Mutating an antibody Fv against a DUF3572 family protein

The target is a DUF3572 family protein from Pseudomonadota, possibly a single domain of it: MALLALSWLLGDGERAERLLSLTGMTVDDLRAGASSPRILAEFIRYLEGHEADLIAAADAIGASPAALVNARIQLERQT

The starting Fv, with its heavy (H:) and light (L:) chains each numbered sequentially: VH: EVKLLESGPGLVAPSESLSITCTISGFSLSKTDISWIRQPPGKGLEWLGVIKKNGKTYFNSLFKSRLSITRDNSKSQVFLEMDSLQTDDTAMYYCAKVSFNKFLDYWGQGTSVTVSS VL: EIVMTQSPKFMSTSIGDRVNITCKATQNVLFQVTWYQQKPGQSPQALIFLAFLRATGVPARFTGSGSGTDFTLTINNVKSEDLADYFCLQNRKDVYTFGSGTKLEIK

Here is the predicted structure of the unmutated complex.
């Protein structure tokens, strides 16, 4: 679920550029982050701060916004 | 099951127009962008254009003056029209689904179009 | 318009080898590059999207790397079923562009 939400966020060039600009992350950080529960949780927290994007991401991957928030909680327990 | 199926005329005379129908199933066309791609025999892939879920279209600049892409969501169909065909327009024509990640994830089997006298 | 320059055009390799196929974009496309495999007589199928993510069902021996303008598809431990044409695609914005393709032959 979290990886699908990240791929939605990165799939659009404007969303991806904005994310990189606001977070200061590099593409190498994104590559490493795809396997990191901590980084995946941070991407979901980013979406939670942008409610329209949270709703759109959930819809695109066939989930609810609440399911994404729960996925973030579970990921944070792993770190 | 996601499927796309192209249906076209097979043979077109030079200077005439081409119409190809893409019929989709297993996903909601109203929520989905559809791209068209062609492949001349023995050659590479050429991206032709896209119709977005909101109906807006974008085209490869090489073909823009000759292409039209339209959709009918109620029939689950997308249509490619190309004018003024020449023999070098002979190709396999594909429609493809644009994923939410913006890549072409499902392709039809293609329909062969030959432009010949 | 963004041009994708793909190389090599042609590669002959042996089973078990490691193969690299490259694409170079004329403009920064971030990581919006997808790699496709087209086996003889078939439609293209996605291997790698977003430069480095494997599509569903794609073996781990296929990997993607690069960002910005320079991208590489790597095939480790080449197998006979890898006989195919390979294409990169940039999908940064609304107009997409394919690379010219690479034909991979197995000795």
């Amino acid at each position: 679920m979290a990886l699908l939400a990240l791929s939605w966020l990165l799939g659009d060039g404007e969303r991806a550029e904005r994310l990189l600009s606001l977070t200061g992350m590099t593409v190498d950080d994104l590559r490493a982050g795809a396997s990191s529960p901590r980084i995946l949780a941070e991407f979901i927290r980013y979406l939670e701060g942008h409610e329209a994007d949270l709703i759109a991401a959930a819809d695109a991957i066939g989930a609810s916004p609440a399911a994404l928030v729960n996925a973030r909680i579970q990921l944070e327990r792993q770190t | 099951e996601v499927k796309l199926l192209e249906s076209g005329p097979g043979l077109v005379a030079p200077s005439e127009s081409l119409s190809i129908t893409c019929t989709i199933s297993g996903f909601s066309l109203s929520k989905t962008d559809i791209s068209w791609i062609r492949q001349p025999p023995g050659k590479g892939l050429e991206w032709l254009g896209v119709i977005k879920k909101n109906g807006k279209t974008y085209f490869n600049s090489l073909f823009k003056s000759r292409l039209s892409i339209t959709r009918d969501n109620s029939k689950s169909q997308v249509f490619l029209e190309m004018d003024s065909l020449q023999t070098d327009d002979t190709a396999m024509y594909y429609c493809a689904k644009v994923s939410f990640n913006k890549f072409l994830d499902y392709w039809g089997q293609g329909t062969s179009v030959t432009v010949s006298s | 318009e963004i041009v994708m320059t793909q190389s090599p055009k042609f590669m002959s390799t042996s089973i078990g080898d490691r193969v690299n196929i490259t694409c170079k974009a004329t403009q920064n496309v971030l990581f919006q590059v997808t790699w496709y495999q087209q086996k003889p007589g078939q439609s293209p199928q996605a291997l790698i999207f977003l430069a480095f993510l494997r599509a569903t069902g794609v073996p781990a021996r296929f990997t993607g790397s690069g960002s910005g303008t320079d991208f590489t598809l790597t095939i480790n431990n080449v197998k006979s079923e890898d006989l195919a044409d390979y294409f990169c695609l940039q999908n940064r914005k609304d107009v997409y562009t394919f690379g010219s393709g690479t034909k991979l032959e197995i000795k």

All structures and binding changes here come from a model's predictions, and none has been observed experimentally.

Candidate 1 has tyrosine in place of L:Phe52, a CDR-L2 residue that rests against the target's Arg31. How does it compare with the starting Fv, which serves as the parent sequence?

Result: Predicted affinity is much lower, and the model cannot place the antibody with confidence. The only addition is a hydroxyl, so the site may lack room or a hydrogen-bond partner for it.

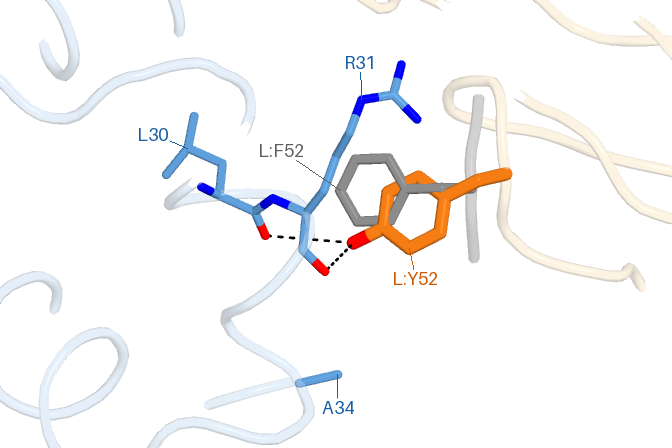
Tyrosine in place of L:Phe52 near target Leu30, Arg31 and Ala34, with the old side chain gray, the new one orange and the target's residues blue. Here and below, any dashes link polar atoms that lie close in one sampled model; the text goes by what most predictions agree on, which may be fewer bonds.

Candidate 2 puts lysine in place of L:Arg92, which forms a salt bridge from CDR-L3 to the target's Glu17. What happens to computed binding?

Result: It stays about the same, and the parent sequence is retained. Lysine makes the same salt bridge, so either positive side chain seems to serve.

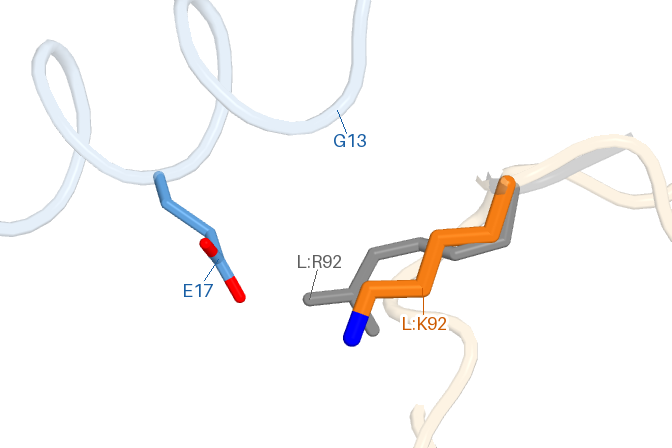
Lysine in place of L:Arg92, with target Gly13 and Glu17.

Candidate 3 has tyrosine in place of L:Phe31, aspartate in place of L:Gln32 and tryptophan in place of L:Leu53. In CDR-L1, the phenylalanine lies against target Leu10, Ala16, Val27 and Leu30, and the glutamine hydrogen-bonds to the backbone of Leu10. The CDR-L2 leucine only grazes Ser7 and Ala34. How does this combination fare?

Result: It underperforms badly in silico, with no reliable binding geometry. A hydroxyl in a nonpolar patch, a negative charge near the target backbone or the added bulk could each be responsible.

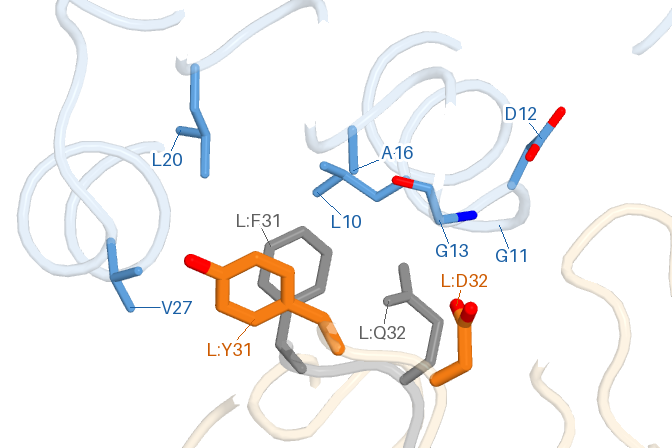
Tyrosine in place of L:Phe31 and aspartate in place of L:Gln32, with target residues including Leu10, Ala16 and Val27.

Candidate 4 carries asparagine in place of L:Leu30, a CDR-L1 residue lying against target Glu17. Which way does predicted affinity move?

Result: It is far lower, and the complex is no longer confidently modelled. Asparagine is close to leucine in size but polar, which suggests that this position prefers a nonpolar side chain despite its charged neighbor.

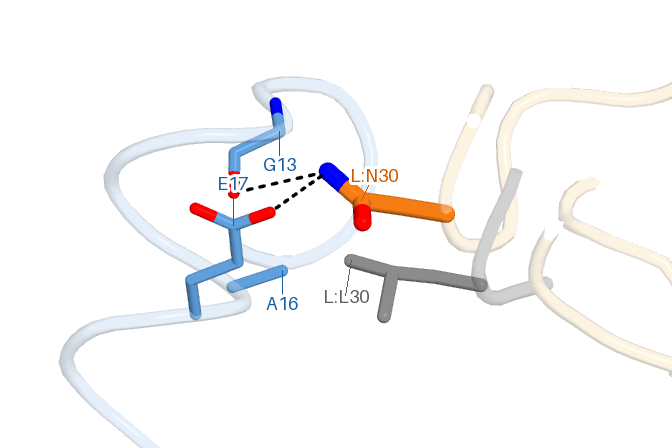
Asparagine in place of L:Leu30, with target Gly13, Ala16 and Glu17.

Candidate 5 combines methionine in place of H:Phe100 with asparagine in place of L:Arg92. The CDR-H3 phenylalanine contacts target Trp8, Ala60 and Ile61, while the arginine pairs with Glu17. What does the model make of the pair?

Result: The candidate is predicted to bind more tightly and becomes the parent sequence. H:Met100 sits against Trp8 and Ile61, and L:Asn92 just brushes Gly13. Next door, H:Asn101 trades its packing against Ser7 for a hydrogen bond to that residue's backbone. Flexible methionine may fit the hydrophobic surface better than a rigid ring, though neither mutation is tested alone. The Glu17 salt bridge appears dispensable.

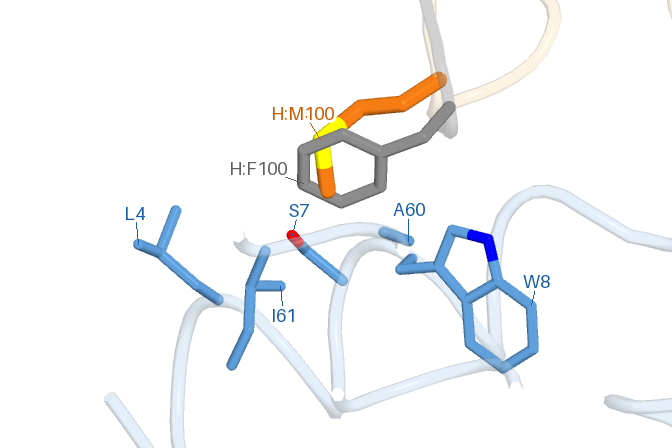
Methionine in place of H:Phe100, with target residues including Trp8, Ala60 and Ile61.

Candidate 6 alters CDR-L3, with serine in place of L:Asn91 and alanine in place of L:Lys93. The asparagine makes only glancing contact with target Gly11, and the lysine has no consistent contact. What is the effect?

Result: Computed binding goes down sharply, and no dependable pose emerges. The original contacts do not explain this, although an effect on the loop's shape or charge is possible.

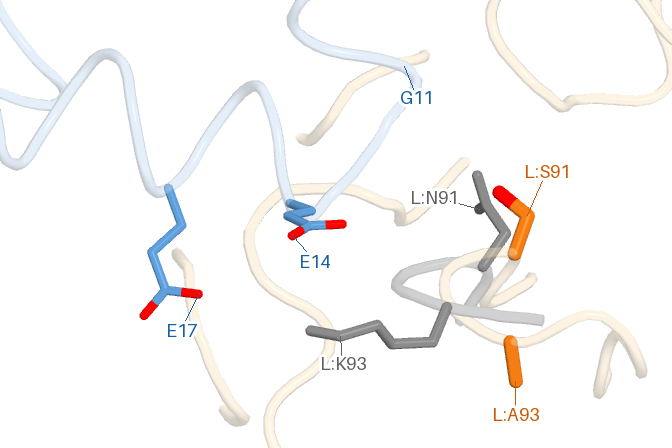
Serine in place of L:Asn91 and alanine in place of L:Lys93, with target Gly11, Glu14 and Glu17.

Candidate 7 has valine in place of L:Leu30, leucine in place of L:Phe31 and valine in place of L:Leu50. In the parent sequence, L:Leu30 now touches target Ala16 and Leu20, L:Phe31 covers Leu10, Ala16, Val27 and Leu30, and L:Leu50 in CDR-L2 meets Ser7 and Leu10. How do these smaller side chains compare?

Result: They outperform the parent sequence by a wide margin in silico, and all three are carried forward. L:Val30 contacts Glu17, L:Leu31 contacts Val27 and L:Val50 contacts Leu10. L:Gln32 gains a hydrogen bond to the Gly11 backbone and packs against Gly13. H:Lys102 gives up its contact with Gly11 and forms a salt bridge with Asp12, while H:Asn101 loses a hydrogen bond to Ser7. Trimming bulk while staying nonpolar may let the neighboring polar groups settle better, but the credit belongs to the set.

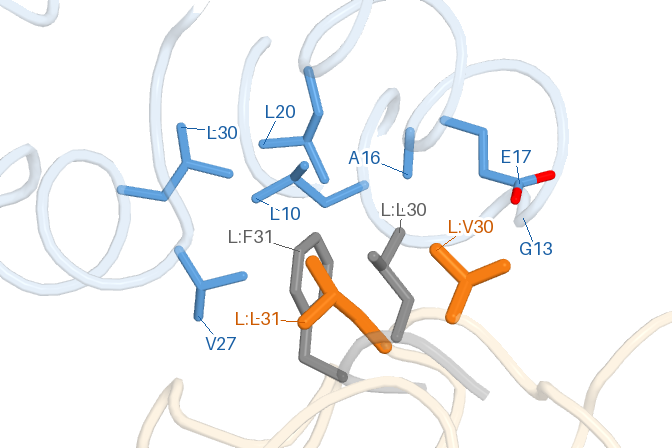
Leucine in place of L:Phe31 and valine in place of L:Leu30, with target residues including Leu10, Glu17 and Val27.

Candidate 8 puts tryptophan in place of H:Met100 and phenylalanine in place of L:Gln32. The methionine leans on target Trp8, and the glutamine hydrogen-bonds to the backbone of Leu10 and Gly11 while touching Gly13. What do the aromatic rings do?

Result: The candidate is predicted to bind much more weakly, and its placement is uncertain. Phenylalanine cannot supply the glutamine's side-chain hydrogen bonds, and tryptophan may be too large. Either could account for the loss.

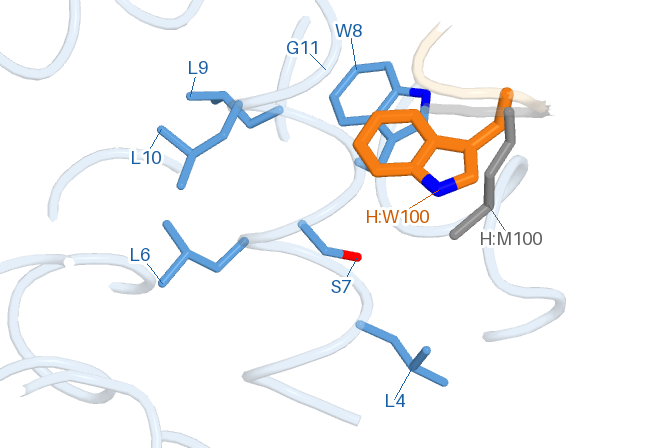
Tryptophan in place of H:Met100, laid onto the parent's pose, with target residues including Leu4, Ser7 and Trp8.

Candidate 9 has lysine in place of L:Gln32 and leucine in place of L:Phe49. The glutamine holds the target backbone at Leu10 and Gly11 and touches Gly13, while the framework phenylalanine barely reaches Ser7. Where does this candidate stand?

Result: Predicted affinity is much lower, and the model settles on no trustworthy arrangement. Lysine can donate hydrogen bonds, but its length and charge may not suit a site that fits a neutral amide. The framework mutation could also contribute.

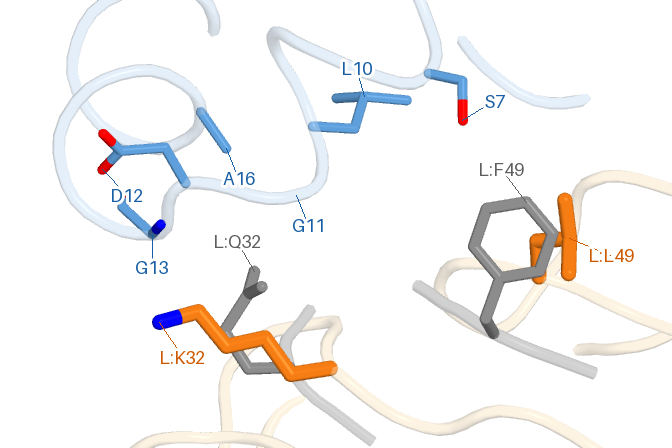
Lysine in place of L:Gln32 and leucine in place of L:Phe49, with target residues including Ser7, Leu10 and Gly11.

Candidate 10 carries tryptophan in place of L:Phe52, which now lies against target Leu30 and Arg31. How does the larger ring fare?

Result: Computed binding goes down, so the parent sequence stays. Tryptophan keeps those contacts and reaches Leu10. Meanwhile H:Met100 picks up Ala60 and Ile61, and H:Asn101 regains a hydrogen bond to Ser7. These added contacts do not explain the decline, but the bigger, partly polar ring may fit less comfortably.

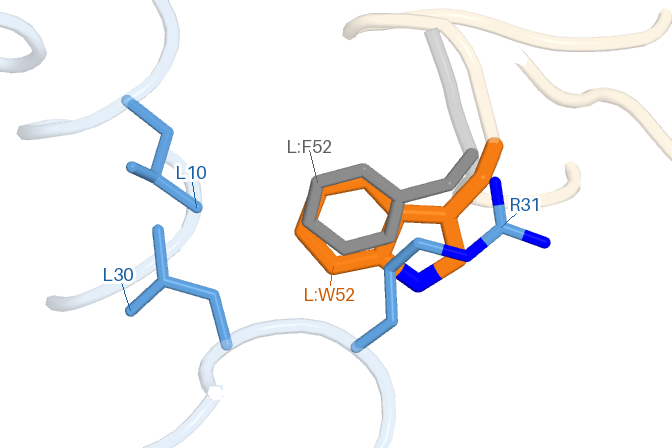
Tryptophan in place of L:Phe52, with target Leu10, Leu30 and Arg31.

Candidate 11 pairs tyrosine in place of L:Phe52 with threonine in place of L:Asn92. The phenylalanine contacts target Leu30 and Arg31, and the asparagine skims Gly13. What is predicted?

Result: This candidate underperforms heavily in silico. Tyrosine still meets Leu30 and Arg31 and adds Leu10, threonine makes no lasting contact, and L:Gln32 loses its hydrogen bond to Gly11. That lost bond or a poorly accommodated hydroxyl may be the cost.

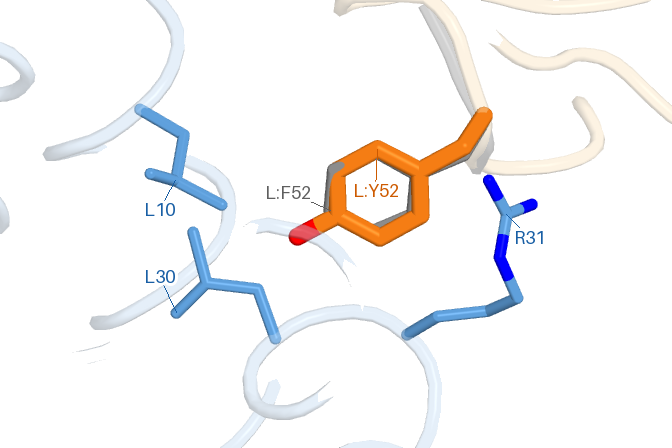
Tyrosine in place of L:Phe52, with target Leu10, Leu30 and Arg31.

Candidate 12 has only tyrosine in place of L:Phe52, the ring against target Leu30 and Arg31. How does this mutation behave alone in the current parent sequence?

Result: Predicted affinity is far lower. Tyrosine keeps Arg31 but loses Leu30. The mutation is thus enough to cause a large drop without the threonine, and the site seems to prefer a ring with no polar group.

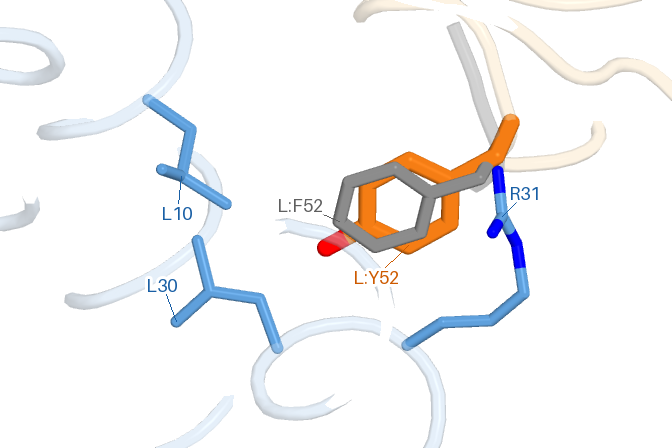
Tyrosine in place of L:Phe52, shown beside target Leu10, Leu30 and Arg31.

Candidate 13 changes CDR-L1, with glycine in place of L:Asn28 and valine in place of L:Leu31. The asparagine lightly touches target Glu17, and the leucine rests on Val27. Which way does computed binding go?

Result: It goes up, and both mutations enter the parent sequence. L:Gly28 has no stable contact, while L:Val31 reaches Leu10 as well as Val27. H:Met100 gains Ile61, H:Asn101 recovers a hydrogen bond to Ser7, and L:Gln32 now packs against Gly11 instead of hydrogen-bonding to it. Compact valine may sit better in the nonpolar patch, or glycine may relax the loop.

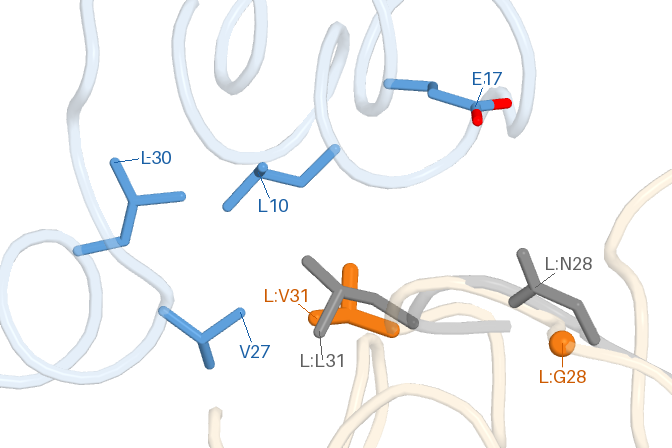
Valine in place of L:Leu31 and glycine in place of L:Asn28, with target Leu10, Glu17, Val27 and Leu30.

Candidate 14 puts glutamine in place of H:Asn101, a CDR-H3 residue that hydrogen-bonds to both the side chain and the backbone of target Ser7. What does an extra methylene do?

Result: The antibody is predicted to bind more tightly, and the mutation is kept. Glutamine gives up the backbone bond but still hydrogen-bonds to Ser7 and now packs against it. Its longer reach probably gives the amide a more comfortable geometry.

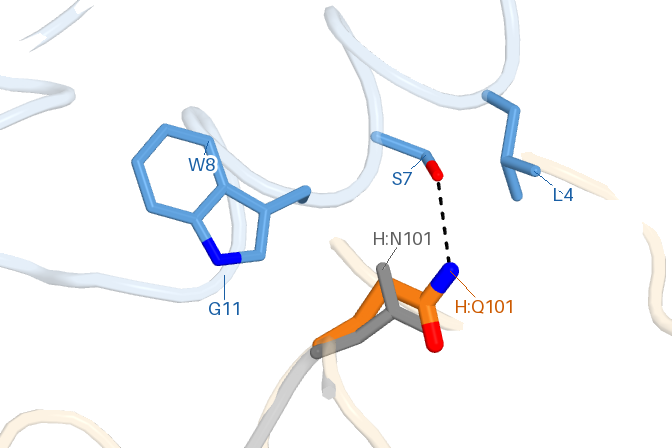
Glutamine in place of H:Asn101, with target Leu4, Ser7, Trp8 and Gly11.

Candidate 15 has glycine in place of L:Gln32 and leucine in place of L:Phe52. The glutamine hydrogen-bonds to the backbone of target Leu10 and lies against Gly11 and Gly13, while the phenylalanine spans Leu10, Val27, Leu30 and Arg31. How does this pair compare?

Result: Computed binding goes down steeply, leaving no credible model of the complex, and neither mutation is kept. Glycine removes the amide and leucine offers less surface than the ring, so either or both may be at fault.

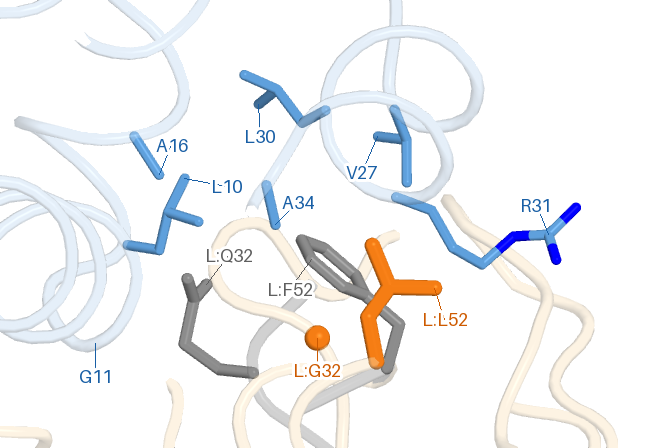
Leucine in place of L:Phe52 and glycine in place of L:Gln32, laid onto the parent's pose, with target residues including Leu10, Gly11, Val27 and Arg31.

The best design overall is candidate 14, which has a confidently modelled interface and a much higher predicted affinity than the starting Fv. It carries H:Met100, H:Gln101, L:Gly28, L:Val30, L:Val31, L:Val50 and L:Asn92.

Its sequence is: VH: EVKLLESGPGLVAPSESLSITCTISGFSLSKTDISWIRQPPGKGLEWLGVIKKNGKTYFNSLFKSRLSITRDNSKSQVFLEMDSLQTDDTAMYYCAKVSMQKFLDYWGQGTSVTVSS VL: EIVMTQSPKFMSTSIGDRVNITCKATQGVVVQVTWYQQKPGQSPQALIFVAFLRATGVPARFTGSGSGTDFTLTINNVKSEDLADYFCLQNNKDVYTFGSGTKLEIK

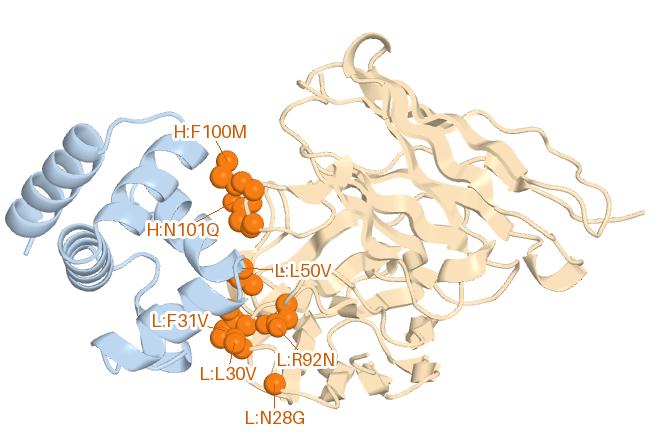
The whole final complex, with the target pale blue, the binder pale orange and the side chains that differ from the start as orange spheres.

Against the target's largely helical patch of Leu10, Val27, Leu30 and Arg31, the predictions favor phenylalanine at L:52 alongside compact nonpolar residues, with valine at L:31 and L:50 and also at nearby L:30. They favor glutamine at L:32 to hydrogen-bond to the Leu10 backbone. In CDR-H3, the preferred design places methionine at H:100 against Leu4, Trp8 and Ala60, glutamine at H:101 on Ser7, and lysine at H:102 in a salt bridge with Asp12. A salt bridge to Glu17 appears optional.

The predictions argue most directly against tyrosine or tryptophan at L:52 and asparagine at L:30. Replacing L:Gln32, enlarging H:100 to tryptophan, or changing L:Asn91 and L:Lys93 also looks risky, although these were only tried in combinations. Overall, the model favors snug nonpolar packing and well-placed amides over added bulk.